The target is a DUF4783 domain-containing protein from Salinivirgaceae.

Target sequence: MLKQIGTVLLLITAFHLHSQTALEMPKKLDLGIKKGDASIVARFFNENLEMAIEGDENIYSARQAEFVLQKFFRAHKPKSFYINHQGGKTNTSYIIGTLSTENGSFKMILLLKKSDISVKIHQLRIENE

Starting minibinder sequence: SEERRILEEFRNFLERLRRIEDSEERQRRLKEFLEAFGRRQRDAGTSPSLVARYFSLFVDLIKEVVAGAGQPEIAQELLQVLGSFIADYFDSLQ

All structures, and all judgments of whether a mutation strengthens, weakens or preserves binding, are computed rather than measured.

## R53→A

The R53→A mutant's predicted grip on the target is far looser than the starting design's. In helix 3 of the binder, R53 lies against target R125 and E127 and forms a salt bridge with the latter. Alanine keeps only the contact with R125, which suggests that the position needs length, positive charge or both. The starting design remains the template, the best design so far and the basis for the next mutant.

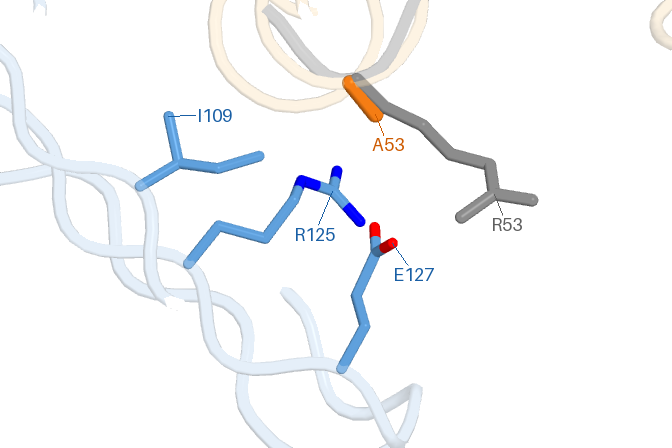
R53→A beside target I109, R125 and E127, with the old side chain gray, the new one orange and target residues blue. Dashes in these pictures mark polar contacts in a single prediction; the text goes by what most predictions agree on, which may be fewer bonds.

## G83→H

The modelled interaction between the target and the G83→H mutant suffers. G83, in helix 4, only grazes target G87 and G88. Histidine rests against target H85 and G87 and hydrogen-bonds to H85, but binder S56 loses its hydrogen bond to target K107. Added bulk here may disturb the seating of helix 3, and the mutation is dropped.

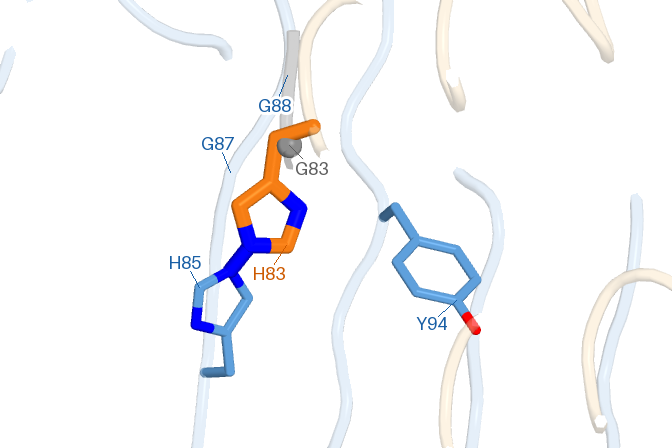
G83→H with target H85, G87, G88 and Y94.

## A52→S/S56→P/D88→M

A52→S/S56→P/D88→M appears highly detrimental to predicted binding. In the template, A52 and S56 make backbone hydrogen bonds to target Y94, S56 also bonds to target K107, and D88 pairs with target K89. The mutant cannot be placed reliably on the target and is discarded. Proline within helix 3 is a plausible cause, since it lacks the amide hydrogen a helix uses, but its effect is not isolated.

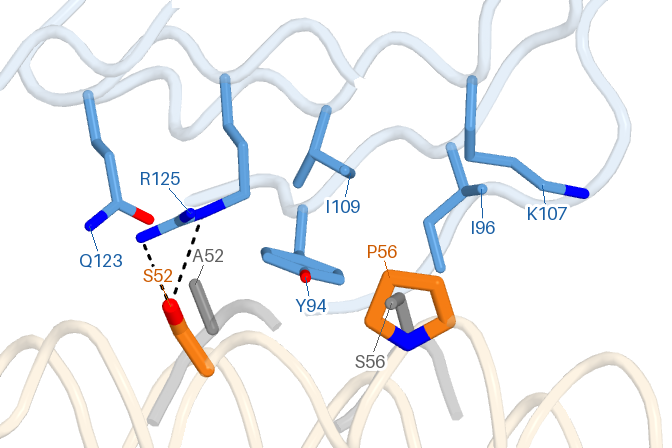
S56→P and A52→S among target Y94, I96, K107, I109, Q123 and R125.

## R53→K

The R53→K mutant's computed grip is about as tight as before, and the template keeps arginine. Lysine still lies against target R125 and E127, although the salt bridge is gone. Taken with the alanine result, this implies that a long, positive side chain matters more than that particular bridge.

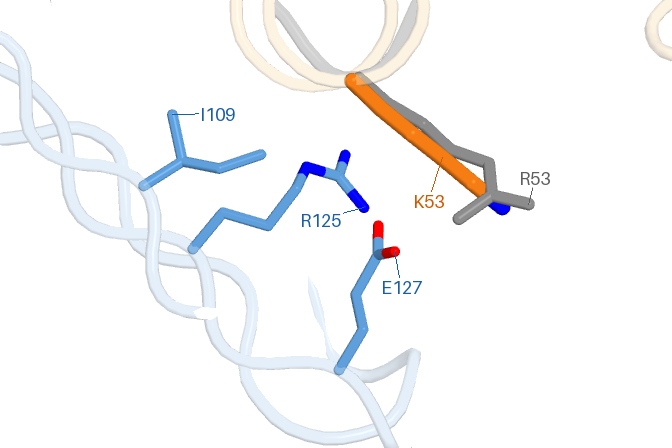
R53→K beside target I109, R125 and E127.

## D91→Y

The predicted interaction suffers with D91→Y. Aspartate in helix 4 hydrogen-bonds to target T92, whereas tyrosine only brushes target T92 and K113. The large ring seems to offer little in exchange for a short polar contact, so D91 stays.

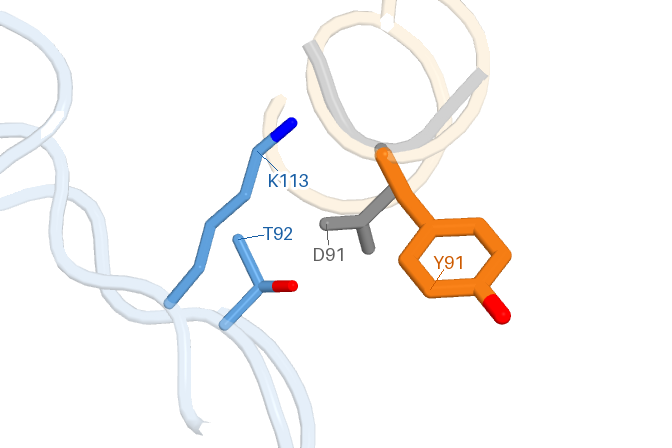
D91→Y near target T92 and K113.

## S49→I/S84→E/Q94→D

S49→I/S84→E/Q94→D appears beneficial to modelled binding, and this mutant becomes the template. Early in helix 3, isoleucine gives up serine's side-chain hydrogen bond to target R125 but extends the packing from target E57 alone to E50, M51, A52 and R125 as well. In helix 4, E84 settles against target K89, which serine hardly reaches. At the binder's C terminus, D94 turns a marginal contact with target K113 into a salt bridge.

Binder R53 loses its packing against target E127. Broader nonpolar contact and acidic groups near the lysines could each outweigh that loss, but their contributions cannot be separated.

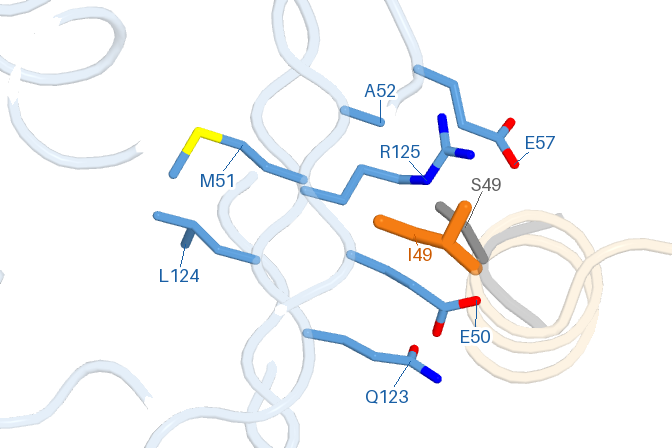
S49→I with target E50, M51, A52, E57 and R125.

## P48→L

The P48→L mutant is predicted to hold the target far more loosely and is set aside. Proline at the start of helix 3 rests on target E50, which leucine scarcely meets. Binder S47 also loses its hydrogen bond to target E57, I49 its packing against target R125, and S56 its backbone bond to target Y94. These scattered losses suggest that leucine shifts the helix.

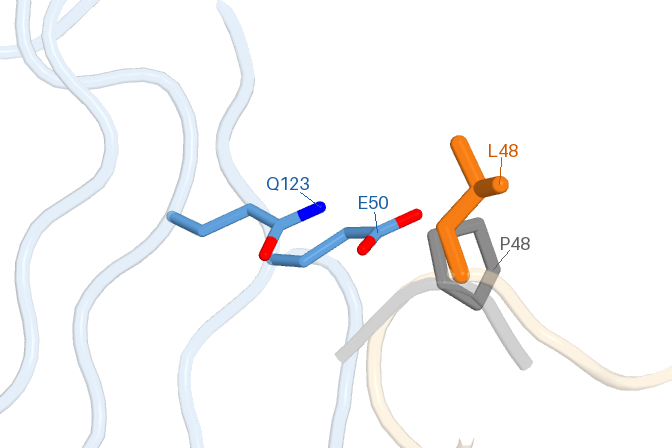
P48→L near target E50 and Q123.

## S47→R

The computed interaction benefits from S47→R, which joins the template. In the loop before helix 3, serine's hydrogen bond to target E57 gives way to packing and a salt bridge with the same glutamate. Binder D88 gains packing against target K89, while I49 loses its contacts with target R125. Arginine's reach and charge probably suit this acidic part of the target well enough to cover the loss.

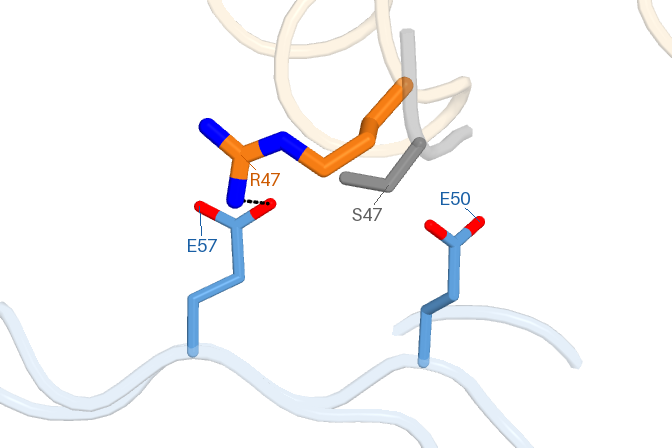
S47→R beside target E50 and E57.

## R47→M/F90→L/D94→E

R47→M/F90→L/D94→E appears very harmful to predicted binding and is not retained. Methionine cannot form the salt bridge with target E57. In helix 4, L90 keeps phenylalanine's contact with target L111 and adds target Y94, but loses a backbone hydrogen bond to target K113. Binder E94 preserves the bridge to that lysine.

Elsewhere, the hydrogen bonds from S56 to target K107 and from D91 to target T92 disappear, as does A87's contact with target K89. The lost charge and the lost aromatic ring are both plausible causes.

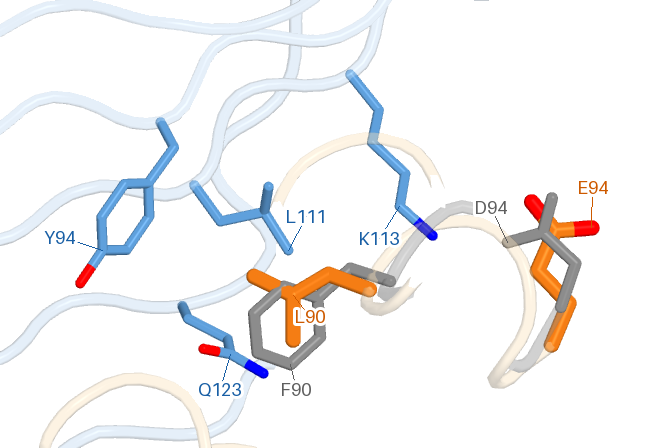
F90→L and D94→E with target Y94, L111, K113 and Q123.

## L79→I/E84→G

The L79→I/E84→G mutant's modelled grip is much looser, so the template stands. Isoleucine meets target H85 as leucine does, but glycine gives up the packing against target K89. Binder K63 loses its bond to the backbone of target N84, and I49 trades contact with target Q123 for a backbone bond to target R125. Both new residues favor helices less than those they replace, so either may unsettle helix 4.

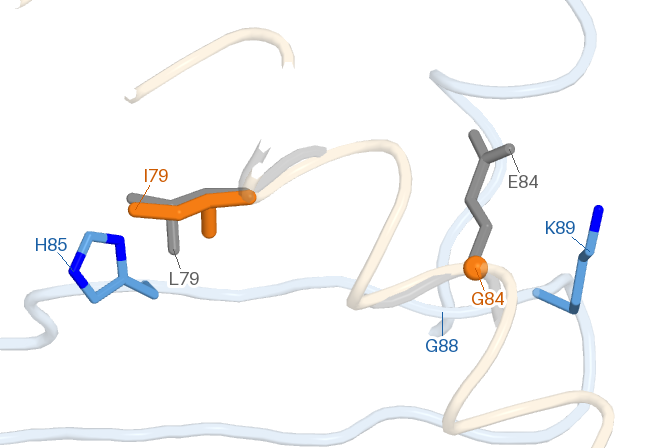
L79→I/E84→G with target H85, G88 and K89, the old binder overlaid on the new pose.

## D91→Y on the updated template

The predicted interaction suffers greatly when D91→Y is made on the current template. The hydrogen bond to target T92 is again lost, and tyrosine merely skims target N91, T92 and K113. Binder I49 regains its backbone bond to target R125, evidently without compensating. Tyrosine is thus rejected in both backgrounds, although the contacts do not explain the larger penalty here.

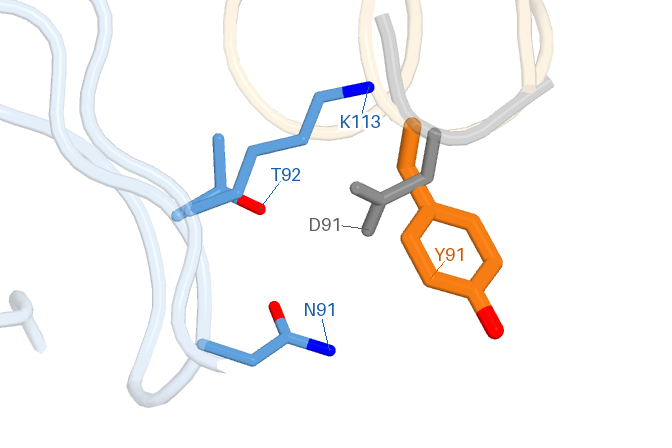
D91→Y near target N91, T92 and K113.

## F55→Y/S56→R/V59→P

F55→Y/S56→R/V59→P appears severely detrimental to computed binding and is discarded. In the template these helix 3 residues cover the target's strands: F55 lies on Y94, S56 on I96 and I109, and V59 on H85 and I96. No dependable bound structure emerges for the mutant. Proline may break the helix, and arginine may crowd or repel target K107, but no single mutation can be blamed.

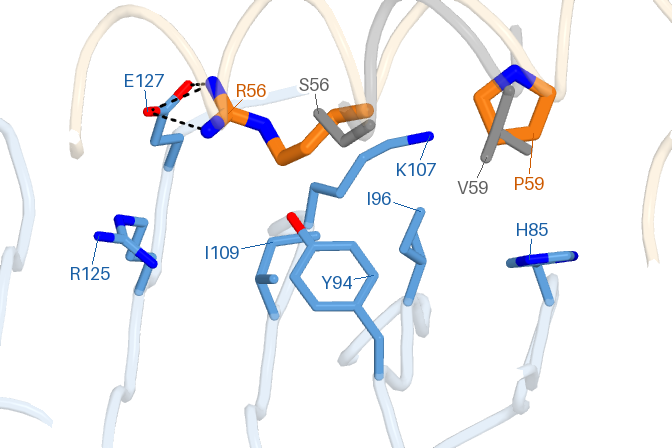
S56→R and V59→P among target H85, Y94, I96, K107 and I109.

## I49→K/L50→D/V59→M

The I49→K/L50→D/V59→M mutant's expected grip is far weaker, and the template is unchanged. Beforehand, I49 fits against target E50, M51, A52, E57 and Q123, L50 lightly touches target R125, and V59 covers target H85 and I96. The mutant's placement is too uncertain to assign new contacts. Replacing two hydrophobic residues of helix 3 with charged ones could spoil the interface or the fold, and the longer methionine may also fit poorly.

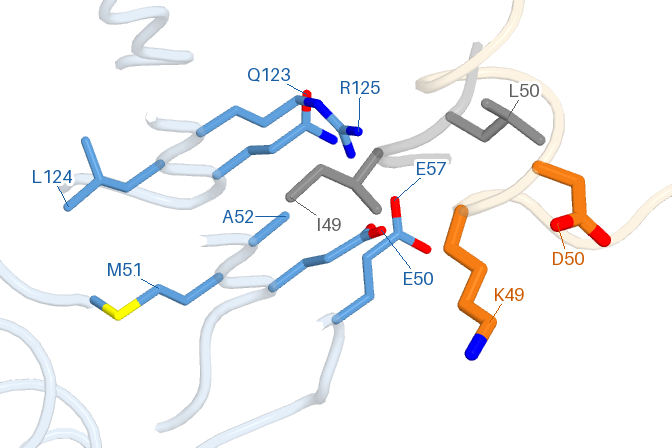
I49→K and L50→D with target E50, M51, A52, E57, Q123 and R125.

## A52→S/D91→N

The modelled interaction benefits from A52→S/D91→N, and both mutations enter the template. Binder S52 keeps alanine's backbone bond to target Y94 and adds a hydrogen bond to target Q123. Binder N91 preserves the bond to target T92 without a charge, and I49 recovers its backbone bond to target R125.

The new hydroxyl is an attractive explanation, although neither mutation is tested alone. The result also suggests that serine at position 52 is not the main fault in A52→S/S56→P/D88→M.

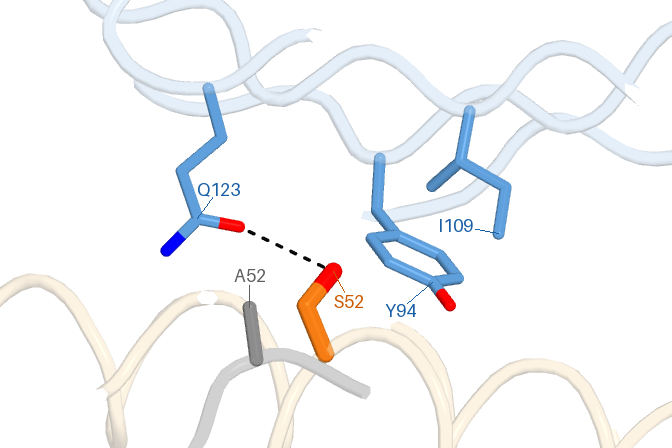
A52→S beside target Y94, I109 and Q123.

## S56→M/Q80→Y/I86→L

S56→M/Q80→Y/I86→L appears detrimental to predicted binding and is not carried forward. Methionine lies against target I96, K107 and I109 but lacks serine's bonds to target Y94 and K107. In helix 4, Y80 reaches target H18 where glutamine has no stable partner, and L86 keeps the contact with target Y94. Binder F90 loses contact with target Q123. The missing hydrogen bonds may outweigh the added packing, though the three effects are confounded.

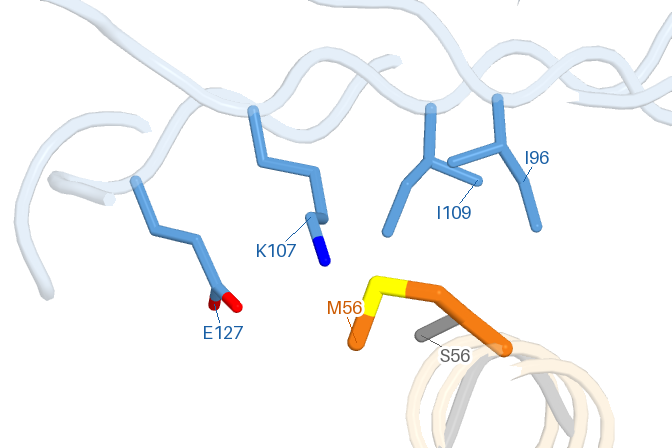
S56→M with target I96, K107, I109 and E127, the old binder overlaid on the new pose.

## P48→N

The P48→N mutant's predicted grip is essentially no tighter or looser, and proline stays. Asparagine only grazes target E50 and Q123, and binder I49 loses contact with target M51 and A52. Since leucine and asparagine both give up proline's packing against target E50, that loss alone is unlikely to explain leucine's penalty. A compact residue suited to the start of a helix may be what counts.

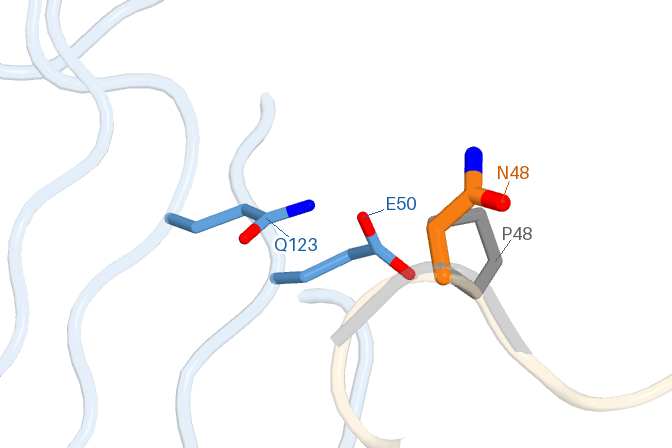
P48→N near target E50 and Q123.

## D60→R/Q80→R/D94→M

The computed interaction is largely unaffected by D60→R/Q80→R/D94→M, and the template is kept. The salt bridges from binder D60, in helix 3, to target K107 and from binder D94 to target K113 both vanish, and neither arginine finds a lasting partner. These bridges therefore seem dispensable, unless the mutations compensate in a way the contacts do not reveal.

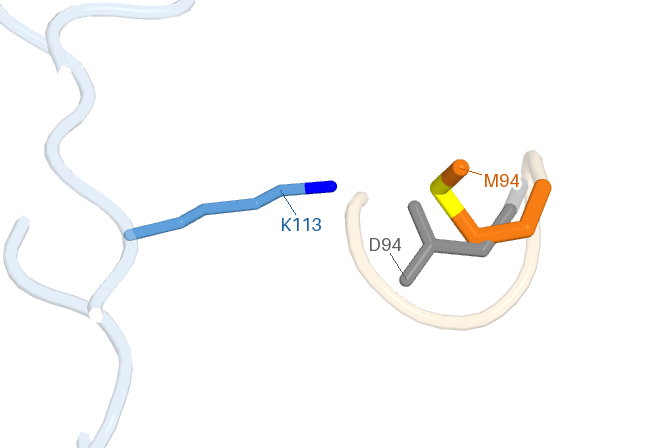
D94→M beside target K113.

## S56→D/Q80→L

S56→D/Q80→L appears unfavorable for modelled binding and is dropped. Aspartate retains serine's packing and forms salt bridges with target K107 and R125, while L80 reaches target H18. Binder S52 gains bonds to target Y94 and R125, and I49 exchanges its backbone bond to R125 for packing.

However, D56 sits close to the like-charged target E127, against which binder R53 no longer packs. Repulsion and the cost of removing water from a carboxylate beside target I96 and I109 may exceed the gains, although L80 could also contribute.

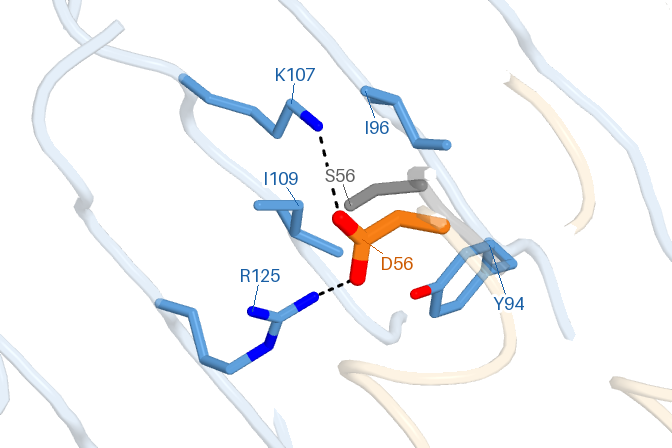
S56→D among target Y94, I96, K107, I109 and R125.

## A87→D

The A87→D mutant's predicted grip is far looser, and alanine is retained. Both residues sit in helix 4 against target G88, K89 and T92, and aspartate even adds a hydrogen bond to T92. The contacts do not account for the result; the site may be too confined for a larger, charged group.

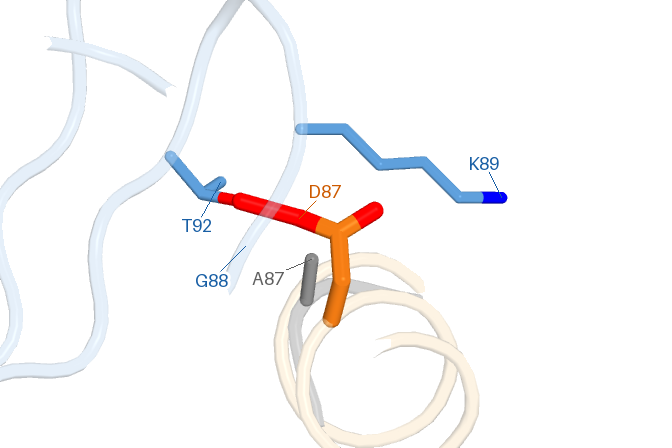
A87→D with target G88, K89 and T92.

## What the target asks of a binder

The best design overall is S47→R/S49→I/A52→S/S84→E/D91→N/Q94→D, which is predicted to bind far better than the starting design.

Final sequence: SEERRILEEFRNFLERLRRIEDSEERQRRLKEFLEAFGRRQRDAGTRPILVSRYFSLFVDLIKEVVAGAGQPEIAQELLQVLGEFIADYFNSLD

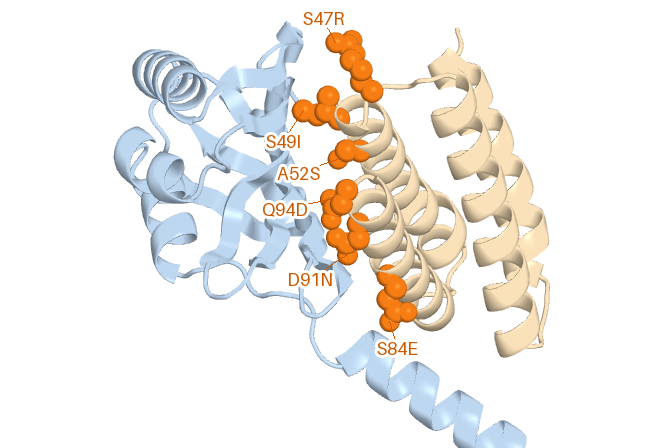
The final complex, with the target pale blue, the binder pale orange and side chains that differ from the start as orange spheres.

The predictions favor a binder that lays two intact helices on the target's strands. Binder F55 and I86 cover target Y94, V59 and L79 meet target H85, and F90 rests on target L111 and Q123. These hydrophobic positions are mutated only alongside others, so their individual requirements remain uncertain.

Around helix 3, the favored pattern is arginine at 47 facing target E57, proline or asparagine at 48, and a long, positive residue at 53 near target E127. Isoleucine at 49 and serine at 52 belong to favorable combinations, and every mutant that replaces the small, neutral S56 fares worse. Along helix 4, the predictions prefer small residues at 83 and 87 and a short hydrogen-bonding residue at 91 for target T92, while the best design places acidic residues at 84 and 88 beside target K89.

The predictions disfavor leucine at 48, alanine at 53, histidine at 83, aspartate at 87 and tyrosine at 91, as well as the combinations that put proline inside helix 3, charges at 49 and 50, or glycine at 84. Extra polar contacts are an unreliable guide: the salt bridges at 60 and 94 seem expendable, and new bonds do not rescue mutants that enlarge the side chains at 56, 83 or 87.